The starting design is a nanobody that sits against a patch of helices and loops on 7,8-dihydroneopterin aldolase from a Chloroflexota bacterium. All structures and binding effects described here are computed predictions, not laboratory findings.

Target sequence: MTHAALSVQSIAMTDKIILRGAQFHGKHGVSPEERVVGGRIIVDVTIEYDLARAGASDDLADTISYSDVFKTVRHLVEDTESLLLETLAYKISDALFEKFPIAAATVYVRKQPPPIRGVVESAGVEIHRVRETP

Starting nanobody: QVQLVESGGGLVQAGGSLRLSCAASGFTVITYSMYWYRQAPGKEREWVAAIKRGTDKTRYADSVKGRFTISRDNAKNTVYLQMNSLKPEDTAVYYCNVLIKEPDGKQYDYWGQGTQVTVSA

Modelled complex:
């Protein structure tokens, strides 16, 4: 045991549910043309949630379904519009916290290809948020 | 309106026994898997025992297998944790827990306020 490791041990224990590479067509961008035409948006979600219960019961009712996470993400990307990917990432994380009793979420949203003159594979934003307990 | 109220904690000598109760309201305990967790000072909350919805199948953390028994009384809408052969390391606040998917599509983790168990050497 190190004194620094103990002060952050709650972070080290965290189980995760992960959705990687979810691809959608979405109308997000500062340019009006981008919002009319849309583009390919790719989302990764990592949510922190205790998986011991489902591990014990082997019952889908005792966990958060990554299919439900996917549907939540799909709705925000396909059925809403934003100027900034930061806004979209926060909308996605807000919906995840509202719908699921998760401890934390990391949301990585990117355009691939991005609407940038040049050769760039993707451009995006990643946010990390933790449920605040009063 | 879901509520869980734990009771039955107290001070007991090592080797002793206690039975914890979790009185539930706002749902029926047979409909959902029910869980006991515990949290010792300065430690993360840890899973202890489970009883599977719709059945009497149970599961336990390795640290308590053979000593603790979870059970359910559907008529009283109550879940129990019988704790035998208690050790000082069992000292913790014990919480009853249920995860419920409500009709609005949202999932909620419900916890009681906890009951303190202290095991003296």
């Amino acid at each position: 045991m190190t004194h620094a490791a103990l002060s952050v041990q709650s972070i080290a224990m965290t189980d995760k549910i992960i959705l990687r590479g979810a691809q959608f067509h979405g109308k997000h961008g500062v340019s009006p043309e981008e919002r009319v035409v849309g583009g390919r948006i790719i989302v990764d979600v990592t949510i922190e949630y205790d998986l011991a219960r489902a591990g014990a019961s082997d019952d889908l009712a005792d966990t958060i379904s990554y299919s439900d996470v996917f549907k939540t993400v799909r709705h925000l990307v396909e059925d809403t519009e934003s100027l900034l990917l930061e806004t979209l990432a926060y909308k996605i994380s807000d919906a995840l916290f509202e719908k699921f009793p998760i401890a934390a979420a990391t949301v990585y949203v990117r355009k691939q290809p991005p609407p940038i003159r040049g050769v760039v594979e993707s451009a995006g934003v990643e946010i990390h948020r933790v449920r605040e307990t009063p | 309106q879901v509520q869980l109220v734990e009771s039955g904690g107290g001070l007991v000598q090592a080797g002793g026994s206690l039975r914890l109760s979790c009185a539930a309201s706002g749902f029926t305990v047979i409909t959902y898997s029910m869980y006991w967790y515990r949290q010792a000072p300065g430690k993360e909350r840890e899973w202890v025992a489970a009883i599977k919805r719709g059945t009497d199948k149970t599961r336990y953390a390795d640290s308590v297998k053979g000593r603790f028994t979870i059970s359910r009384d559907n008529a009283k809408n109550t879940v129990y944790l019988q704790m035998n052969s208690l050790k000082p390391e069992d000292t913790a606040v014990y919480y009853c827990n249920v995860l419920i998917k409500e009709p609005d599509g949202k999932q909620y983790d419900y916890w009681g306020q906890g009951t303190q168990v202290t095991v003296s050497a």

Numbering runs sequentially along each chain, without an antibody scheme. The binder's Tyr35, Tyr37, Asn97 and Asp109 surround target Arg53. CDR1 and CDR2 face target Asp62 and Asp59, while CDR3 runs past target Glu98 to Pro101. Each mutant is compared with the parent sequence, the best design so far.

What does p.Ser33Asn/p.Lys101Arg do? In CDR1, Ser33 hydrogen-bonds to target Asp62, and in CDR3, Lys101 forms a salt bridge with target Asp68. The mutant ranks lower. Asn33 bonds to both target Asp59 and Asp62, and Arg101 keeps the bridge, so the contacts do not explain the drop.

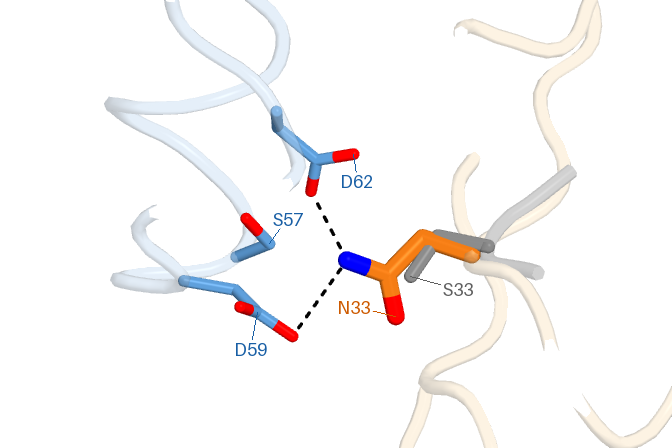
The p.Ser33Asn site, with the old side chain in gray, the new one in orange, and target Ser57, Asp59 and Asp62 in blue. Dashes in these pictures mark polar contacts in a single prediction; the discussion ignores those that don't recur across predictions.

How does CDR3 respond to p.Gly105Ala/p.Tyr108Ile/p.Asp109Gly? Gly105 and Tyr108 only graze target Lys99 and Pro101, whereas Asp109 hydrogen-bonds to target Tyr49 and pairs with target Arg53. This is a far poorer predicted binder, with no reliable placement on the target. Losing the aspartate's charge is the likeliest cause, though it is not tested alone.

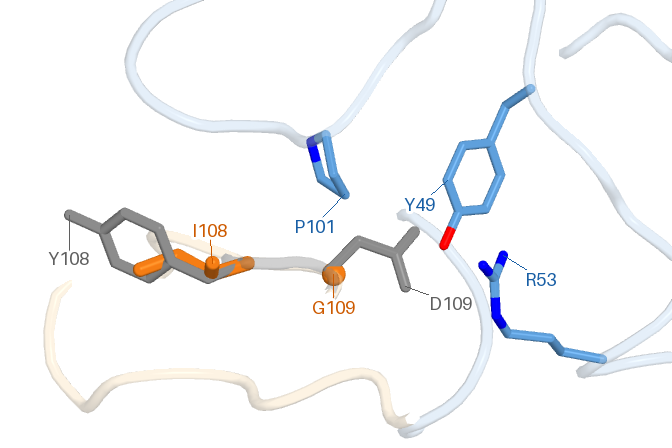
Mutations p.Tyr108Ile/p.Asp109Gly beside target Tyr49, Arg53 and Pro101.

What follows from p.Ser33Arg/p.Tyr35Asp/p.Lys52Ser? Ser33 and Tyr35 in CDR1 bond to target Asp62, Tyr35 also rests on target Arg53, and Lys52 in CDR2 brushes target Ser57 and Asp59. The mutant is predicted to bind far worse, and its position is uncertain. An aspartate at binder position 35 may repel target Asp62.

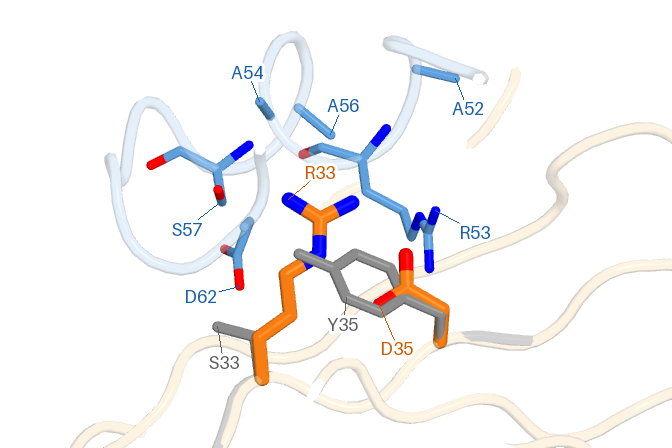
Mutations p.Ser33Arg/p.Tyr35Asp laid onto the parent's pose, near target Arg53, Ser57 and Asp62.

How do the aromatic rings of p.Arg53Tyr/p.Asn97Trp/p.Gln107Trp fare? The binder's own Arg53, in CDR2, pairs with target Asp59. In CDR3, Asn97 bonds to target Arg53, and Gln107 to the backbone of target Thr63 and Lys99. The mutant ranks far lower and cannot be placed with confidence. The rings plausibly crowd sites suited to slimmer polar groups.

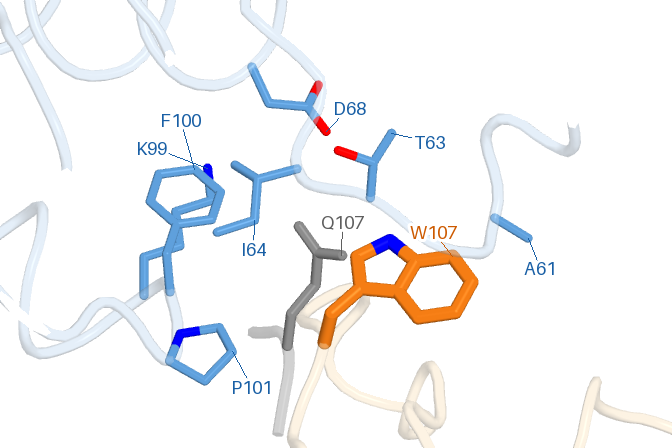
Mutation p.Gln107Trp overlaid on the parent's pose, among target Thr63, Lys99 and Phe100.

What happens with p.Ser33Asn/p.Arg53Lys/p.Lys106Glu? Binder Ser33 bonds to target Asp62, while binder Arg53 and Lys106 form salt bridges with target Asp59 and Glu98, respectively. The result is a poorer predicted binder. Asn33 adds a bond to target Asp59, but the shorter Lys53 hardly reaches that residue, and Glu106 brings a like charge near target Glu98. The lost bridges may account for the decline.

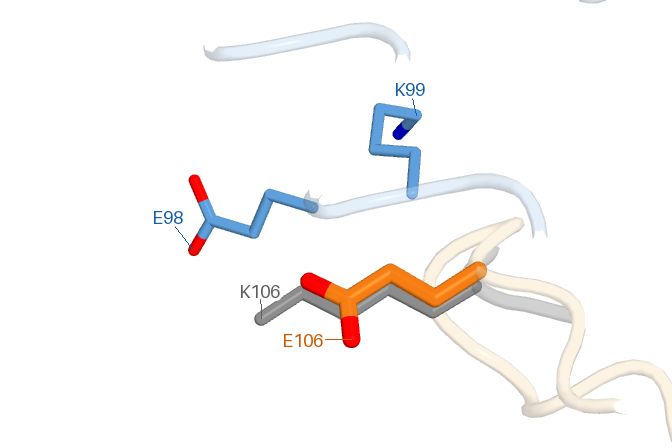
Mutation p.Lys106Glu next to target Glu98 and Lys99.

Where does p.Asn97Ser/p.Gln107Asp/p.Asp109Ser leave the design? Asn97 and Asp109 both hold target Arg53, and Gln107 bonds to the target's backbone while leaning on its Phe100. It ranks far below the parent sequence, and no dependable pose emerges. All the replacements are shorter, so they may fail to reach the old partners.

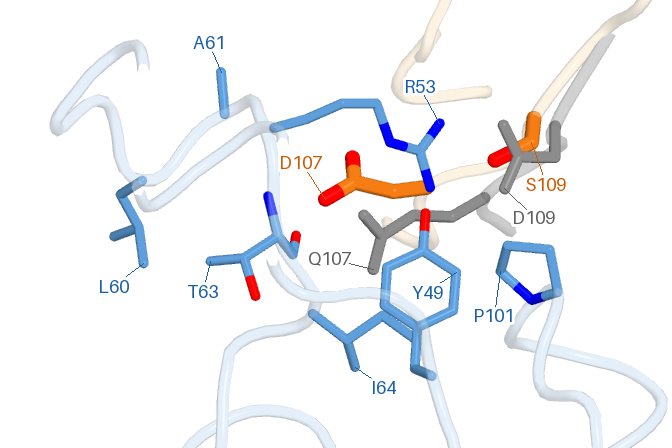
Mutations p.Gln107Asp/p.Asp109Ser on the parent's pose, with target Tyr49, Arg53 and Thr63.

What is the effect of p.Lys101Arg/p.Lys106Ile? These CDR3 lysines pair with target Asp68 and Glu98, respectively, and Lys106 also lies along target Lys99. The mutant is predicted to bind worse. Arg101 retains its salt bridge, while Ile106 keeps only the contact with target Lys99. Either mutation could be responsible, and a lost bridge alone does not settle which.

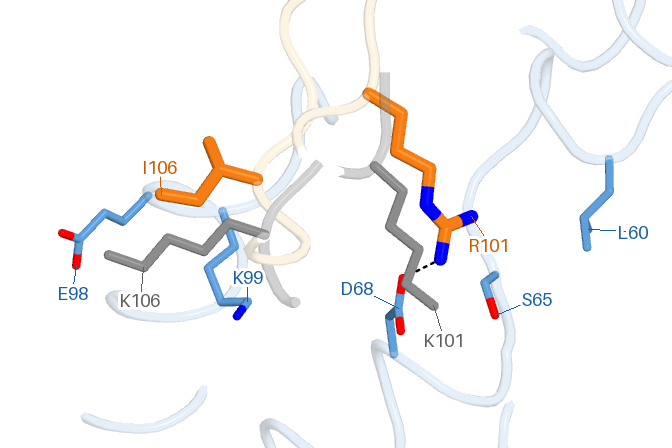
Mutations p.Lys101Arg/p.Lys106Ile with target Asp68, Glu98 and Lys99.

How does p.Ser33Gly/p.Leu99Ile/p.Glu102Asp compare? Ser33 bonds to target Asp62. In CDR3, Leu99 rests against target Asp62 and Thr63, and Glu102 has no lasting partner. This mutant ranks higher and becomes the parent sequence. Ile99 now lies against target Arg53 and Asp62, Gly33 gives up the hydrogen bond, and Asp102 stays free. Binder Gln107 also loses contact with target Phe100. Isoleucine, which branches closer to the backbone, may fit better beside the target's arginine, but its contribution is not isolated.

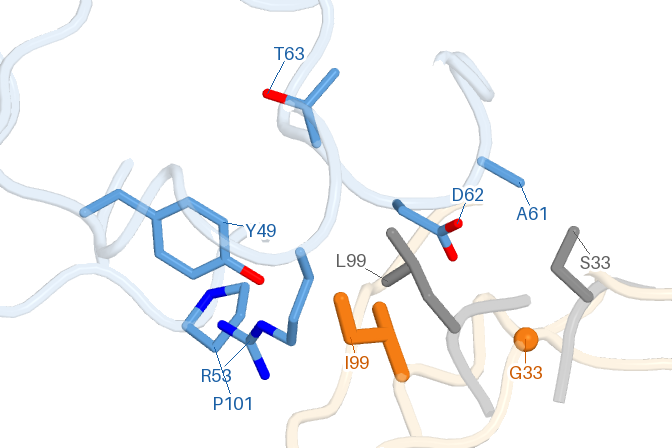
Mutations p.Ser33Gly/p.Leu99Ile near target Arg53, Asp62 and Thr63.

What comes of p.Asn97Thr/p.Lys106Ile? Asn97 hydrogen-bonds to target Arg53, and Lys106 bridges to target Glu98 while touching target Lys99. The pair gives a better predicted binder, and both mutations are carried forward. Thr97 preserves the hydrogen bond, Ile106 rests on target Lys99, and Gln107 regains target Phe100. The bridge to Glu98 thus appears dispensable here. Both new residues are beta-branched and might steady an extended CDR3 backbone.

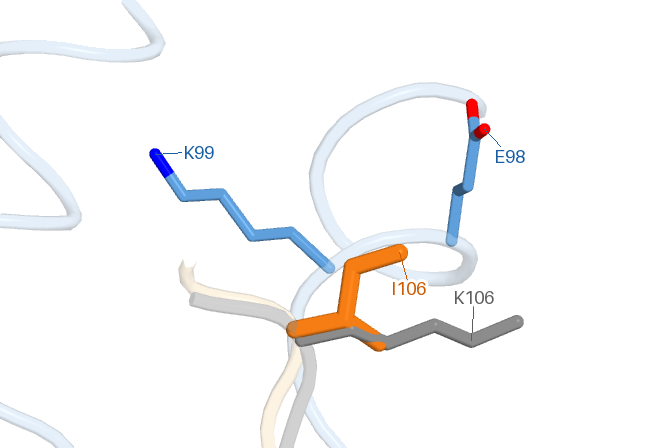
Mutation p.Lys106Ile alongside target Glu98 and Lys99.

How does this parent sequence take p.Tyr35Val/p.Tyr108Asp/p.Asp109Asn? Tyr35 contacts target Arg53 and Asp62, Tyr108 skims target Pro101, and Asp109 links target Tyr49 and Arg53. The mutant is predicted to bind far worse, with no convincing placement. Removing both a ring and a negative charge from around the target's arginine may leave it poorly held.

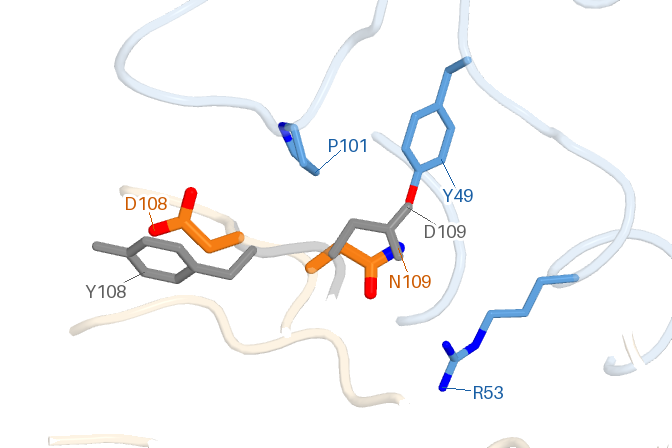
Mutations p.Tyr108Asp/p.Asp109Asn facing target Tyr49, Arg53 and Pro101.

What does p.Gly105Arg/p.Gln107Ile/p.Tyr108Phe change? Gly105 and Tyr108 touch the target only lightly, while the Gln107 side chain bonds to the backbone of target Thr63. The mutant ranks lower. The pose shifts, and Ile107 lies against target Ile64, Phe100 and Pro101, keeping the backbone bond to target Lys99 but losing the one to Thr63. Arg105 takes over target Asp68 from binder Lys101, yet sits near the positive target Lys71. That repulsion or the missing bond could outweigh the new packing.

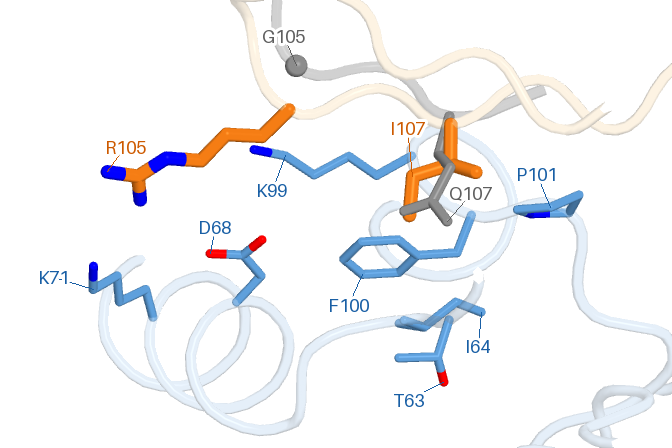
Mutations p.Gly105Arg/p.Gln107Ile amid target Thr63, Ile64, Asp68 and Lys71.

What about p.Lys52Leu/p.Asp109Asn? Lys52 now bonds to the backbone of target Ser57, and Asp109 engages target Tyr49 and Arg53. A poorer predicted binder results. Leu52 merely rests on target Ser57. Asn109 hydrogen-bonds to target Arg53 but loses the salt bridge and the bond to target Tyr49. Since asparagine has nearly the shape of aspartate, this suggests that charge matters, although Leu52 may share the blame.

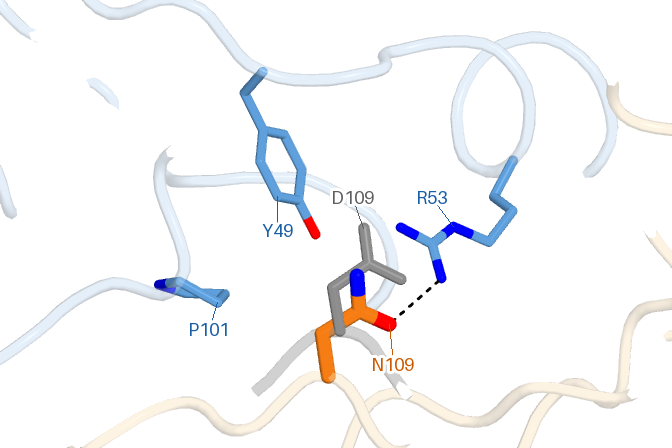
Mutation p.Asp109Asn with target Tyr49, Arg53 and Pro101.

Where does p.Gly33Asn/p.Thr97Asn/p.Pro103Glu rank? Binder Gly33 and Pro103 have no stable contacts, and Thr97 bonds to target Arg53. It ranks lower than the parent sequence. Asn33 bonds to target Asp59 and Asp62, and Asn97 still reaches the arginine. However, binder Gln107 leaves target Phe100, and binder Asp109 loses target Tyr49. Undoing the threonine may unsettle CDR3, though the other mutations could contribute.

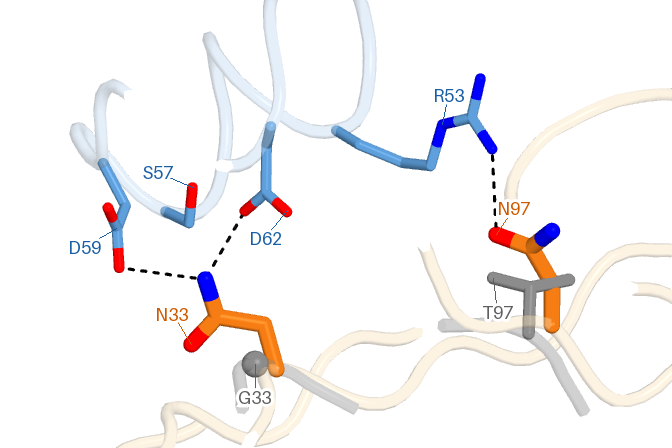
Mutations p.Gly33Asn/p.Thr97Asn close to target Arg53, Asp59 and Asp62.

How does p.Ile99Phe/p.Tyr108His/p.Asp109Lys perform? Ile99 sits against target Arg53 and Asp62, Tyr108 grazes target Pro101, and Asp109 pairs with that same arginine. The mutant is a much poorer predicted binder and has no trustworthy pose. Lys109 probably repels the arginine, and Phe99 may crowd it.

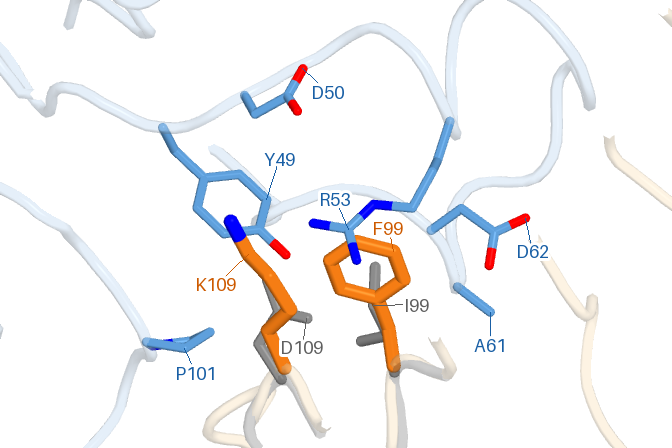
Mutations p.Ile99Phe/p.Asp109Lys superimposed on the parent's pose, by target Tyr49, Arg53 and Asp62.

What results from p.Tyr35Gln/p.Lys52Gly/p.Gly105Arg? Tyr35 lies on target Arg53 and bonds to target Asp62, Lys52 bonds to target Ser57, and Gly105 just meets target Lys99. This combination ranks far lower. Its placement is unresolved, so no new contacts explain the fall, although losing the tyrosine and lysine interactions together might.

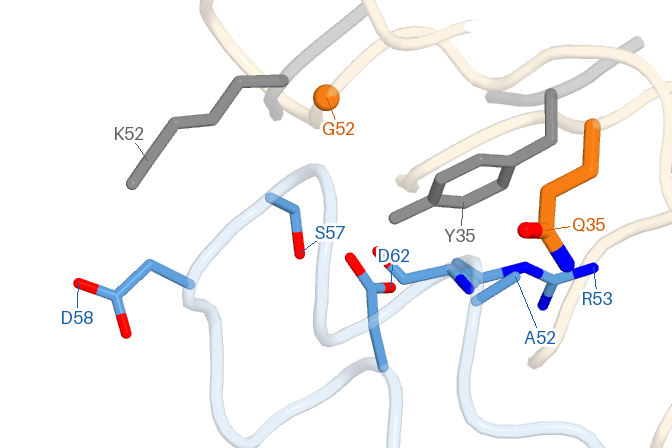
Mutations p.Tyr35Gln/p.Lys52Gly near target Arg53, Ser57 and Asp62.

What does p.Gly33Asn/p.Tyr35Ser/p.Lys101Arg bring? Gly33 has no steady partner, Tyr35 contacts target Arg53 and Asp62, and Lys101 bridges to target Asp68. The mutant is predicted to bind better and becomes the parent sequence. Asn33 bonds to target Asp59 and Asp62, Ser35 touches target Arg53, and Arg101 gives up the bridge. The pose shifts, bringing binder Tyr110 onto target Ala4 and binder Gln113 onto target Met1 and His3. Asn33 appears earlier only in lower-ranked mutants that retain Tyr35, so perhaps the smaller serine lets the binder resettle while asparagine takes over the bond to target Asp62.

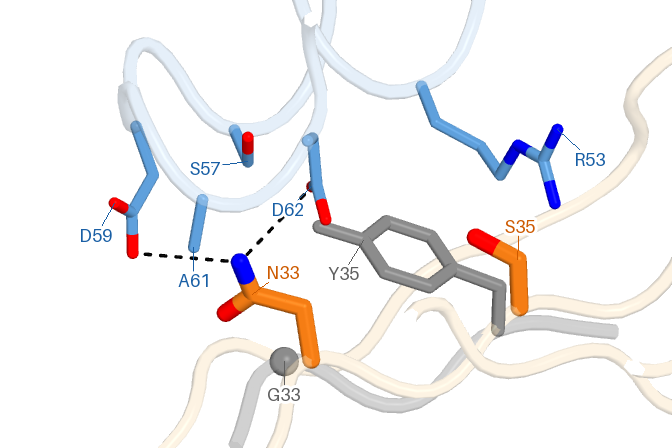
Mutations p.Gly33Asn/p.Tyr35Ser beside target Arg53, Asp59 and Asp62.

How does p.Asn33Asp/p.Ser35Gly/p.Arg59Glu fare? Asn33 bonds to target Asp59 and Asp62, Ser35 touches target Arg53, and Arg59 in CDR2 bonds to the backbone of target Ala56. The mutant ranks far lower, without a reliable pose. The added negative charges probably clash with this acidic stretch of the target.

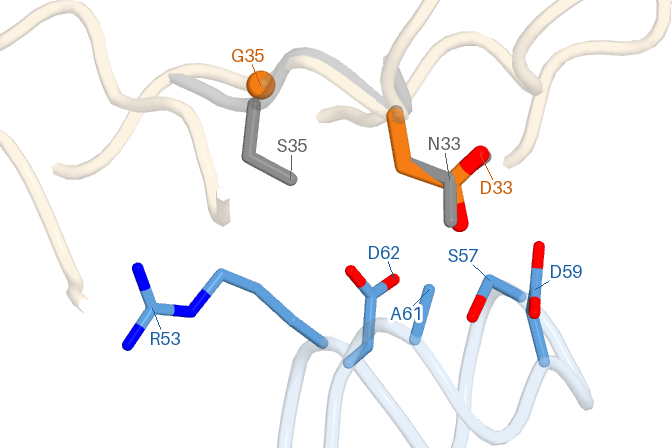
Mutations p.Asn33Asp/p.Ser35Gly laid onto the parent's pose, with target Arg53, Asp59 and Asp62.

The best design overall carries p.Ser33Asn/p.Tyr35Ser/p.Asn97Thr/p.Leu99Ile/p.Lys101Arg/p.Glu102Asp/p.Lys106Ile. It ranks far higher than the start, and its interface is predicted with confidence.

Final nanobody: QVQLVESGGGLVQAGGSLRLSCAASGFTVITYNMSWYRQAPGKEREWVAAIKRGTDKTRYADSVKGRFTISRDNAKNTVYLQMNSLKPEDTAVYYCTVIIRDPDGIQYDYWGQGTQVTVSA

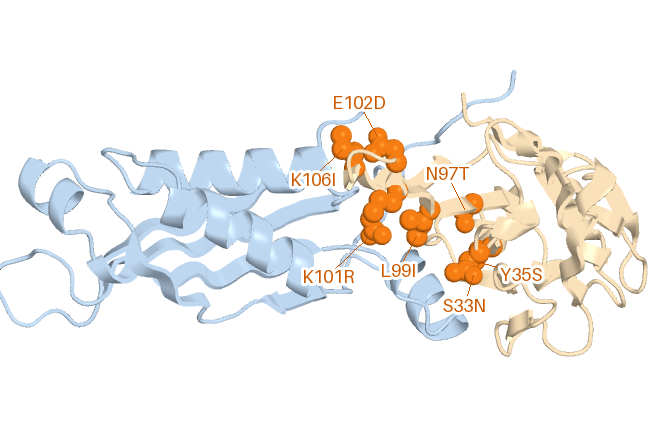
The whole final complex, with the target in pale blue, the binder in pale orange, and side chains that differ from the start as orange spheres.

The predictions favor a binder that encloses target Arg53, using a negative charge at binder position 109, a small hydrogen-bonding threonine at 97, a compact hydrophobic isoleucine at 99 and the framework's Tyr37. They also favor binder Gln107, which bonds to the target's backbone, while isoleucine at 106 can do without a salt bridge. Framework Trp47 covers target Ala52 and Ala56, although neither it nor Tyr37 is varied.

Facing the target's stretch from Ala56 to Asp62, the predictions favor neutral or positive hydrogen-bond donors: binder Lys52, Arg53 and Arg59, and Asn33 when accompanied by Ser35. They disfavor acidic residues opposite this stretch, bulky rings at binder positions 97, 99 and 107, and every tested replacement of Asp109 or Gln107. Because each mutant combines mutations, these preferences are inferences that may depend on the surrounding sequence.